Antibody variants against AggB

The target is the Escherichia coli protein AggB: AEITLISHKTLGSQLRDGMKLATGRIACREPHDGFHIWINASQNGKVGHYIVQNNRETKHELKVKIGGGGWSSSLIEGQRGVYRQGEEKQAIFDIMSDGNQYSAPGEYIFSVSGECLISRG

The starting antibody Fv, with VH and VL each numbered sequentially, is: VH: QVQLVQSGAEVKKPGSSVKVSCKASGYTFTDYDISWVRQAPGQGLEYLGIIDPENGKANYNEKFKGRVTITADKSTSTAYMELSSLRSEDTAVYYCARLVVADDYDEPFKSVWGQGTMVTVSS VL: DVVMTQSPLSLPVTLGQPASISCRSSQSLLSPFFGNLLFWFQQRPGQSPRRLIYEASNRDSGVPDRFSGSGSGTDFTLKISRVEAEDVGVYYCMQSLDRLRTFGQGTKLEIK

Co-folded model of the target and the binder:
Amino acid sequence: AEITLISHKTLGSQLRDGMKLATGRIACREPHDGFHIWINASQNGKVGHYIVQNNRETKHELKVKIGGGGWSSSLIEGQRGVYRQGEEKQAIFDIMSDGNQYSAPGEYIFSVSGECLISRG
Amino acid sequence: QVQLVQSGAEVKKPGSSVKVSCKASGYTFTDYDISWVRQAPGQGLEYLGIIDPENGKANYNEKFKGRVTITADKSTSTAYMELSSLRSEDTAVYYCARLVVADDYDEPFKSVWGQGTMVTVSS
Amino acid sequence: DVVMTQSPLSLPVTLGQPASISCRSSQSLLSPFFGNLLFWFQQRPGQSPRRLIYEASNRDSGVPDRFSGSGSGTDFTLKISRVEAEDVGVYYCMQSLDRLRTFGQGTKLEIK
């Protein structure tokens, strides 16, 4: 899978729950019936929720969630990240503020991984 | 703008074949499957089949297996549906559609339907 | 094959009143990965179908909030809280559990 991400510059501001911080795309060229994505960061309680540290001042943290419409957490215990059905070659996802919070000035890097899923059979 | 534009209406005799075209524009044709759906007058929607334009692999509704052929031409960004051995009950509007789960927030990723092609089968 | 059954097939409604459409599938549409693989479409007279609801309960962008979807597994409902004249048309549920999709029979909504 190939992933690209475009950040929305909202740093150093008050964030509302669900505000889009970045928009990403996962591309799958091999056969698949779904997409699976996650952030390489510490999980913040629920699956698909994370704590991301400020790149310059690691004491500053940003609570985020990944997905958006059409993305779901698995019912299977121990699974990470979020899933979306689709046989199309690409899917869009968002990284969003997880709750109302203040984002300290600086840079937050979202490391996103994913895989092309075959769930049938 | 994402569009699917279909070929014009057709009148056919029983026993003949019809081939409907569906030209895609405004997105990368090979990135999305194309579905074919029909609707007889006063009736509901009936799924015919689906094709992956990148590799040309199609899957067909069992009801139409053996009579329907779905193809795609990457060079013209055009999908085709051919229905053979036509009967009067094949009289319908035939749609192509790009059916995706994606949010319609960004036009290249939303679900899109063609305008429909009326096929009339009469003696 | 997954069979989708809608009721009612004809739904006359007084303008401004609520409407409710049921859809039942022959198999559970709840995926352990993707949620409920049930979709609602609207087809206005003379137009191509338009998706309203994806994955049972999620409203597409631009769809008025008077439309809502609910249900899980095999039983699903589309509700319109206050029917408006522009809501006239036929409503279809569709499953995506299989790559080959299937539709319900449709529910024709008319203003009395």
């Amino acid at each position: 899978a190939e992933i690209t991400l475009i950040s929305h510059k909202t740093l150093g501001s008050q964030l509302r729950d669900g505000m889009k911080l970045a928009t990403g795309r996962i591309a799958c060229r091999e056969p698949h019936d779904g997409f699976h994505i996650w952030i390489n960061a510490s999980q913040n309680g629920k699956v698909g929720h994370y704590i991301v540290q400020n790149n310059r001042e690691t004491k500053h943290e940003l609570k985020v969630k990944i997905g958006g419409g059409g993305w779901s957490s698995s019912l299977i215990e121990g699974q990470r990240g979020v899933y979306r059905q689709g046989e199309e070659k690409q899917a869009i996802f968002d990284i969003m503020s997880d709750g109302n919070q203040y984002s300290a000035p600086g840079e937050y890097i979202f490391s996103v991984s994913g895989e092309c899923l075959i769930s049938r059979g | 703008q994402v569009q699917l534009v279909q070929s014009g209406a057709e009148v056919k005799k029983p026993g003949s074949s019809v081939k409907v075209s569906c030209k895609a524009s405004g997105y990368t044709f090979t990135d999305y499957d194309i579905s074919w759906v029909r609707q007889a007058p006063g009736q509901g929607l009936e799924y015919l089949g689906i094709i992956d334009p990148e590799n040309g692999k199609a899957n067909y509704n069992e009801k139409f297996k053996g009579r329907v052929t779905i193809t795609a031409d990457k060079s013209t960004s055009t999908a085709y549906m051919e229905l053979s051995s036509l009967r009067s009950e094949d009289t319908a509007v035939y749609y192509c559609a790009r059916l995706v789960v994606a949010d319609d927030y960004d036009e290249p990723f939303k679900s899109v339907w063609g305008q429909g092609t009326m096929v009339t089968v009469s003696s | 094959d997954v069979v989708m059954t809608q009721s009612p097939l004809s739904l006359p409604v007084t303008l401004g009143q609520p409407a409710s459409i049921s859809c039942r599938s022959s198999q559970s549409l709840l995926s352990p990965f993707f949620g409920n693989l049930l979709f609602w479409f609207q087809q206005r007279p003379g137009q191509s179908p338009r998706r309203l609801i994806y994955e049972a309960s999620n409203r597409d962008s631009g769809v008025p909030d008077r439309f809502s979807g609910s249900g899980s597994g095999t039983d699903f409902t589309l509700k319109i809280s206050r029917v408006e004249a522009e809501d006239v048309g036929v409503y279809y549920c569709m499953q995506s559990l299989d790559r080959l999709r299937t539709f319900g029979q449709g529910t024709k909504l008319e203003i009395k």

Every complex described here is a computed model, and every outcome is a prediction drawn from such models rather than a measurement.

Candidate 1. What happens when VH tyrosine 32, in CDR-H1, is changed to lysine?

Result: Predicted affinity decreases sharply. The tyrosine ring rests against AggB Glu88, and although lysine might seem a natural partner for a glutamate, this candidate cannot be placed reliably on the target. The ring may supply a surface that a flexible, charged chain cannot replace. The starting design remains the parent sequence, the best so far and the base for the next edit.

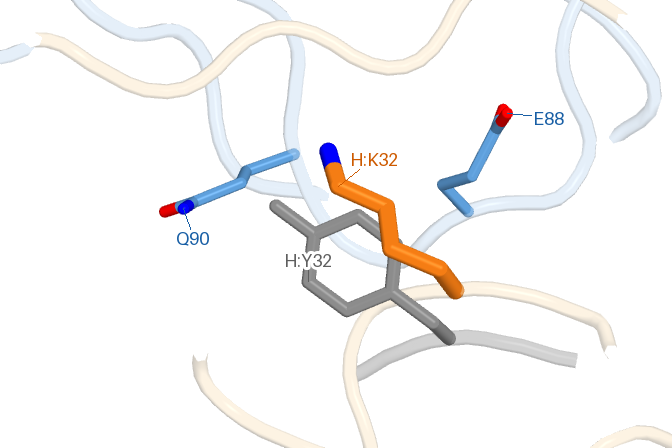
VH tyrosine 32 to lysine is shown with AggB Glu88 and Gln90, with the old side chain in gray, the new one in orange and the target residues in blue. In every panel, a dashed line is a polar contact in that particular model; the discussion ignores those that don't recur across predictions.

Candidate 2. How does the neighboring edit, VH aspartate 31 to phenylalanine, fare?

Result: It is predicted to be slightly beneficial and enters the parent sequence. Aspartate forms a salt bridge with AggB Arg29 and a hydrogen bond to Gln90. Phenylalanine instead lies against both, keeping the packing and backbone hydrogen bond with AggB Lys89, while VH Glu54 loses its salt bridge to that lysine. Contact between the ring and these long side chains plausibly just outweighs the lost polar bonds.

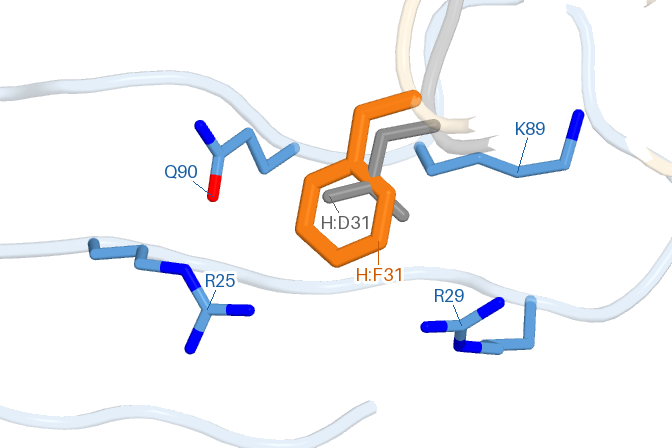
VH aspartate 31 to phenylalanine is shown with AggB Arg25, Arg29, Lys89 and Gln90.

Candidate 3. What if VH aspartate 33 to asparagine, in CDR-H1, is paired with VL serine 31 to histidine, in CDR-L1?

Result: Predicted affinity increases, and both edits are carried forward. VH Asp33 sits close to AggB Glu87, one negative charge beside another, whereas the uncharged asparagine hydrogen bonds to it. VL Ser31 only grazes AggB Leu75, whereas histidine reaches Ser119 with a hydrogen bond. Relief of repulsion and the new bonds could all help, but the shares of the two edits cannot be separated.

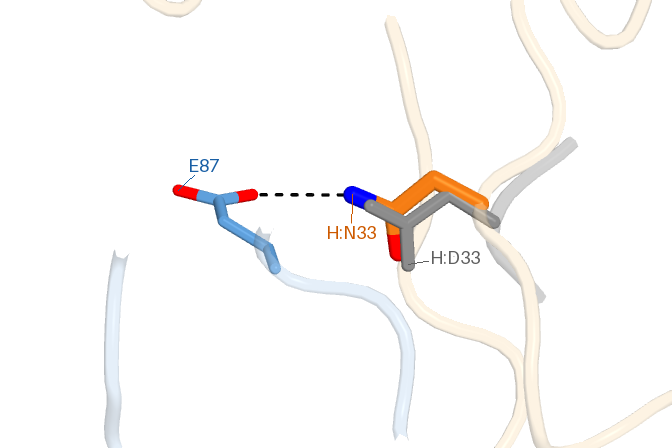
VH aspartate 33 to asparagine is shown beside AggB Glu87.

Candidate 4. What follows from VH phenylalanine 31 to aspartate together with VL histidine 31 to asparagine?

Result: The pair is predicted to be deleterious, so the parent sequence stands. Asparagine preserves the hydrogen bond to AggB Ser119, and aspartate trades packing against AggB Gln90 for a hydrogen bond. Elsewhere, VH Ala102 loses a backbone hydrogen bond to AggB Arg84. Removing the phenylalanine may explain part of the decline, in line with candidate 2, though the VL edit may also contribute.

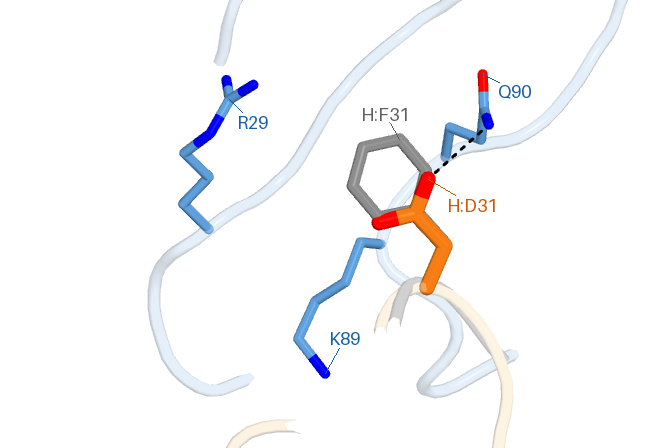
VH phenylalanine 31 to aspartate is shown with AggB Arg29, Lys89 and Gln90.

Candidate 5. Moving to CDR-H3, what does VH leucine 99 to phenylalanine do?

Result: The edit is predicted to be beneficial and joins the parent sequence. Neither side chain makes lasting contact with the target, so direct interactions do not explain the gain. Nearby VH Ala102 does come to rest against AggB Gly69, which suggests that the larger residue may help position the loop.

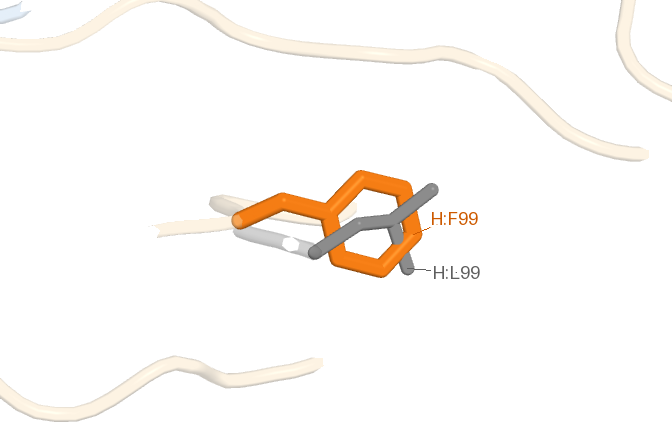
VH leucine 99 to phenylalanine is shown with no AggB residue near enough to be drawn.

Candidate 6. What is the effect of VL proline 32 to serine, in CDR-L1?

Result: The edit is predicted to be neutral and is not kept. Both residues make backbone hydrogen bonds with AggB Ser74 and Leu75, and both lie against Ile76. This position appears to work largely through its main chain, with little need for the proline ring.

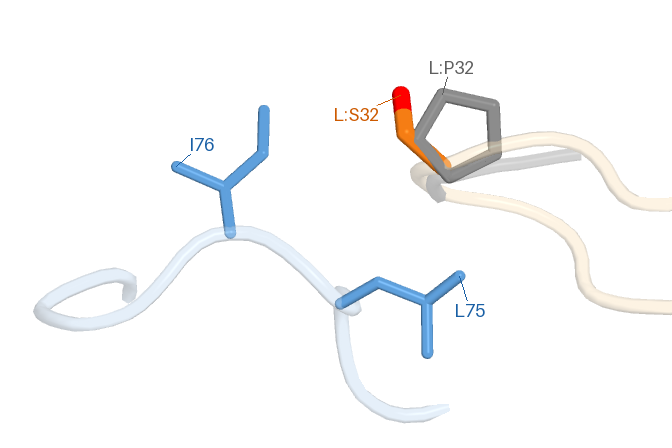
VL proline 32 to serine is shown with AggB Leu75 and Ile76.

Candidate 7. One residue along, what about VL phenylalanine 33 to asparagine?

Result: Predicted affinity is about the same, and the parent sequence is retained. Phenylalanine touches AggB Ser74, Ile76, Tyr83 and Leu117. Asparagine keeps the packing on Tyr83, hydrogen bonds to Ser74 and adds a backbone hydrogen bond with AggB Ser72, while VL His31 loses its bond to AggB Ser119. The new polar contacts may compensate for the lost nonpolar surface.

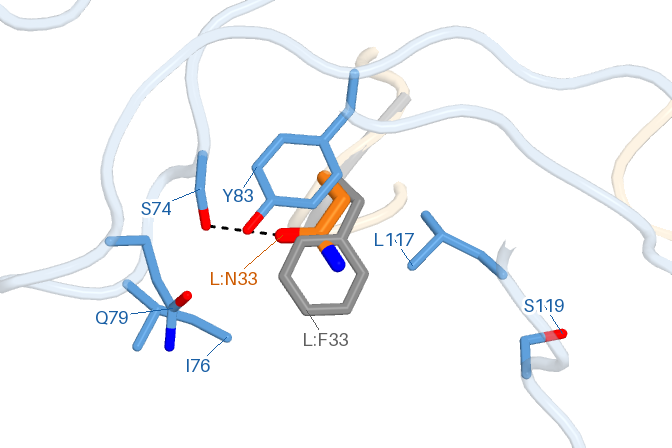
VL phenylalanine 33 to asparagine is shown among AggB Ser74, Ile76, Tyr83 and Leu117.

Candidate 8. And what about VL phenylalanine 34 to serine, in the same loop?

Result: This edit is predicted to be strongly deleterious and is dropped. The ring nestles among AggB Gly34, Tyr83, Arg84, Gln85, Leu117 and Ser119, while the backbone bonds to Ser72. With serine, no dependable model of the complex emerges. A small polar side chain probably leaves too much of this site unfilled.

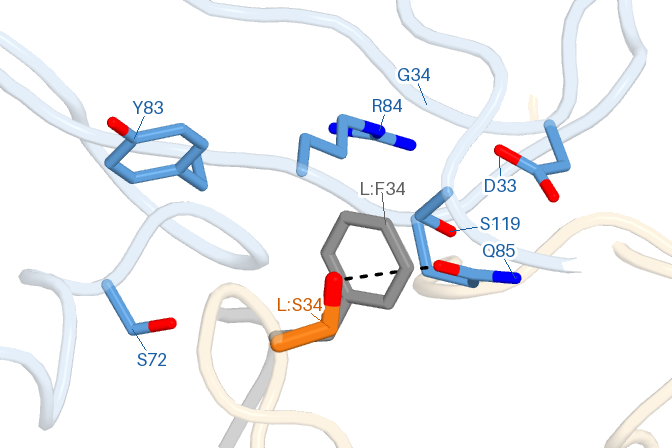
VL phenylalanine 34 to serine is shown among AggB Gly34, Ser72, Tyr83, Arg84, Gln85 and Ser119.

Candidate 9. How do VH aspartate 104 to tyrosine, in CDR-H3, and VL leucine 30 to valine, in CDR-L1, perform together?

Result: Predicted affinity decreases, and neither edit is kept. The aspartate has only marginal contact with AggB Gly69, whereas tyrosine hydrogen bonds to Thr23 and meets Ile92. In VL, the leucine sits against AggB Leu75, which the shorter valine scarcely reaches, and VL Phe34 loses contact with AggB Ser119. Looser CDR-L1 packing may outweigh the tyrosine's new contacts, although either edit could be responsible.

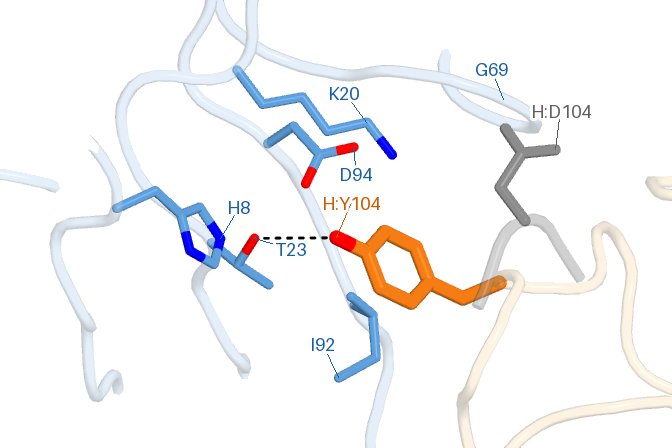
VH aspartate 104 to tyrosine is shown with AggB Lys20, Thr23, Gly69 and Ile92.

Candidate 10. What if VH phenylalanine 31 to aspartate comes with VL aspartate 98 to glutamine, in CDR-L3?

Result: The combination is predicted to be deleterious, leaving the parent sequence unchanged. VH Asp31 forms a salt bridge with AggB Arg29 but gives up the ring's packing on Arg29 and Gln90, and VH Tyr32 loses a hydrogen bond to that glutamine. Either residue at VL 98 merely brushes AggB Arg120. The contacts point toward the VH edit without ruling out its partner.

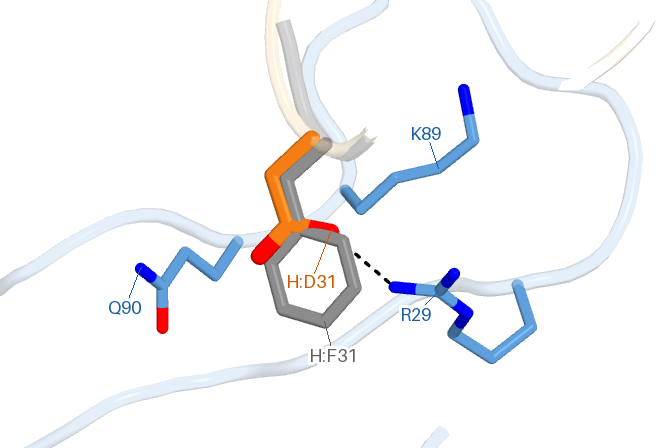
VH phenylalanine 31 to aspartate is shown beside AggB Arg29, Lys89 and Gln90.

Candidate 11. Staying in CDR-L3, what does VL arginine 99 to histidine do?

Result: Predicted affinity decreases, so arginine stays. In the parent sequence it lies along AggB Glu87 and forms a salt bridge with it. Histidine, shorter and mostly uncharged, makes only glancing contact with AggB Glu87 and Arg120. The loss of reach and positive charge is the likely cost.

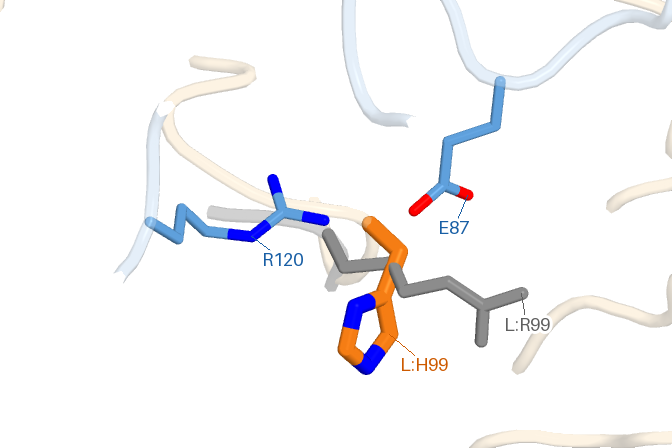
VL arginine 99 to histidine is shown with AggB Glu87 and Arg120.

Candidate 12. What comes of VL tyrosine 54 to lysine, in the framework, plus VL serine 96 to methionine, in CDR-L3?

Result: A large decrease in affinity is predicted, and both edits are set aside. Lysine still touches AggB Gly69, as tyrosine does. Methionine retains the backbone hydrogen bond to AggB Gln85 but lacks the hydroxyl for serine's side-chain bond, and VH Val101 also loses contact with that glutamine. Extra bulk may disturb the fit around Gln85, though the added charge at VL 54 could matter too.

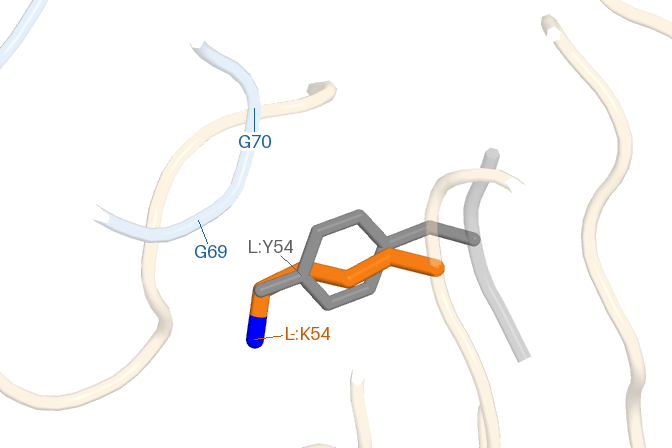
VL tyrosine 54 to lysine is shown with AggB Gly69 and Gly70.

Candidate 13. How does CDR-H3 respond to VH valine 101 to glutamate and VH tyrosine 105 to aspartate?

Result: Together they are predicted to be deleterious and are not adopted. Glutamate lies against AggB Gln85, as valine does. Aspartate exchanges the tyrosine's packing on AggB Ile92 for a salt bridge with Lys20, while VH Glu54 loses its contacts with AggB Arg29 and Lys89. The new ion pair may not repay the lost packing and the cost of drawing acidic groups away from water, but neither edit is tested alone.

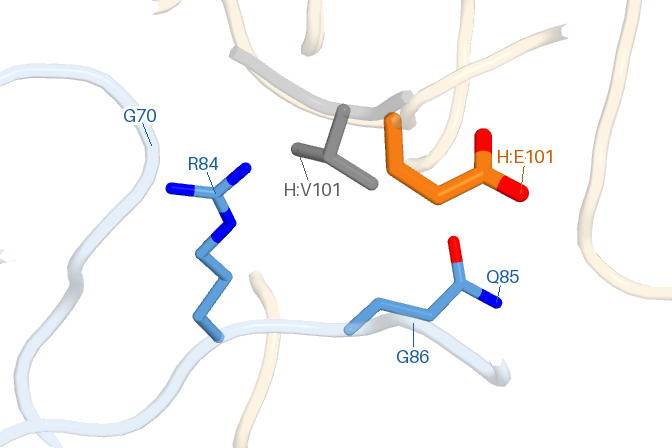
VH valine 101 to glutamate is shown with AggB Gly70, Arg84, Gln85 and Gly86.

Candidate 14. Back in CDR-L1, what happens with VL phenylalanine 33 to valine?

Result: Predicted affinity decreases greatly, and the parent sequence keeps phenylalanine. Valine touches AggB Ser74 and Tyr83 and gains a backbone bond to Ser72, but no longer reaches Ile76 or Leu117. Those losses cannot be the whole explanation, since asparagine shares them in candidate 7 and is predicted to be neutral. Valine may suffer because it offers neither the ring's broad surface nor asparagine's hydrogen bond to AggB Ser74.

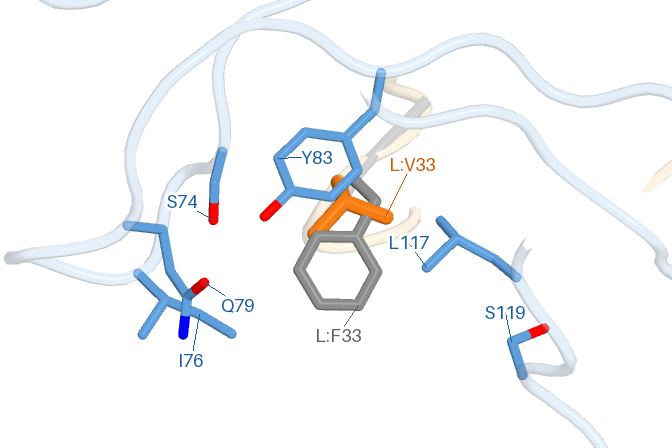
VL phenylalanine 33 to valine is shown among AggB Ser74, Ile76, Tyr83 and Leu117.

Candidate 15. In CDR-H2, what is the effect of VH glutamate 54 to tryptophan?

Result: The edit is predicted to be neutral, and the parent sequence stands. Tryptophan gives up the salt bridge with AggB Arg29 but still rests on Lys89. Either that bridge contributes little, or the large ring and small shifts in CDR-H3 contacts make up for it.

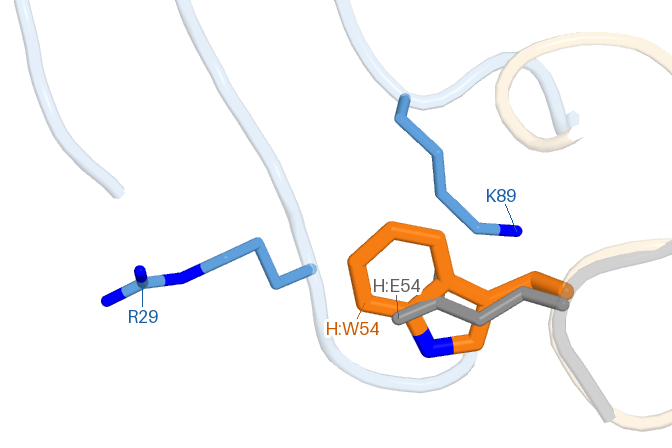
VH glutamate 54 to tryptophan is shown with AggB Arg29 and Lys89.

Candidate 16. What if VH phenylalanine 31 to aspartate is paired with VH phenylalanine 109 to tyrosine, in CDR-H3?

Result: Predicted affinity is essentially unchanged, and neither edit is carried forward. Aspartate again replaces ring packing with a salt bridge to AggB Arg29 and a hydrogen bond to Gln90. Tyrosine covers AggB Gln90 and Ile92 just as VH Phe109 does. It may offset a small cost at VH 31, or that cost may be too slight to show; the contacts do not settle which.

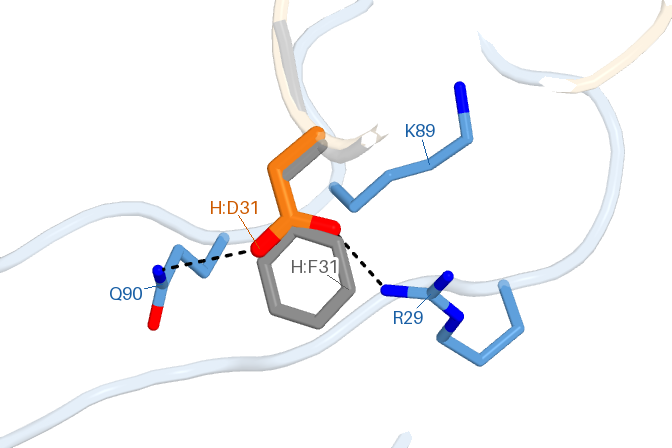
VH phenylalanine 31 to aspartate is shown near AggB Arg29, Lys89 and Gln90.

The best design overall is candidate 5, whose predicted affinity is far higher than that of the start and whose interface is modeled with confidence. It carries VH aspartate 31 to phenylalanine, VH aspartate 33 to asparagine, VH leucine 99 to phenylalanine and VL serine 31 to histidine.

Its sequence is: VH: QVQLVQSGAEVKKPGSSVKVSCKASGYTFTFYNISWVRQAPGQGLEYLGIIDPENGKANYNEKFKGRVTITADKSTSTAYMELSSLRSEDTAVYYCARFVVADDYDEPFKSVWGQGTMVTVSS VL: DVVMTQSPLSLPVTLGQPASISCRSSQSLLHPFFGNLLFWFQQRPGQSPRRLIYEASNRDSGVPDRFSGSGSGTDFTLKISRVEAEDVGVYYCMQSLDRLRTFGQGTKLEIK

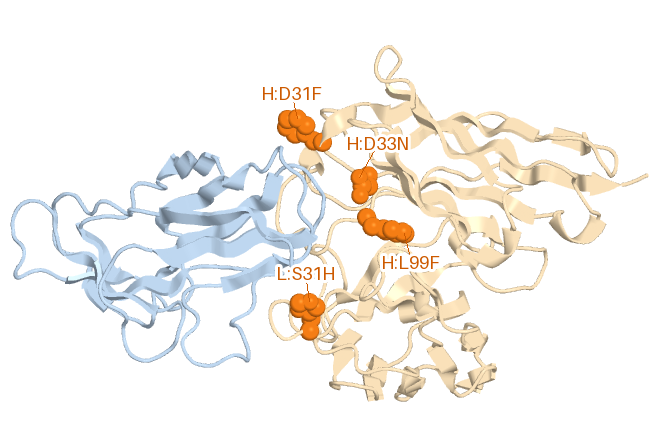
The whole final complex is shown with AggB in pale blue, the antibody in pale orange and the side chains that differ from the start as orange spheres.

What, then, does AggB want from a binder? In CDR-L1, the predictions favor a large aromatic residue at VL 34, filling the site around AggB Tyr83 and Leu117, and strongly disfavor serine there. VL 33 accepts phenylalanine or a hydrogen-bonding asparagine, but not valine. Leucine at VL 30 and histidine at VL 31 are also favored, although that evidence comes from paired edits.

Along AggB Glu87 to Gln90, the predictions favor tyrosine over lysine at VH 32 and, slightly, phenylalanine over aspartate at VH 31. AggB Glu87 appears best met by a long, positive arginine at VL 99 and an uncharged hydrogen bond donor at VH 33, with no acid close by. Paired edits suggest keeping a small hydroxyl at VL 96 and a nonpolar residue at VH 101 beside AggB Gln85, along with the tyrosines at VL 54 and VH 105.

Behind the contact surface, phenylalanine is favored over leucine at VH 99, while VL 32 and VH 54 each tolerate the substitution tried. The predictions give no support for trading an aromatic contact for a charged side chain simply because an opposite charge lies nearby.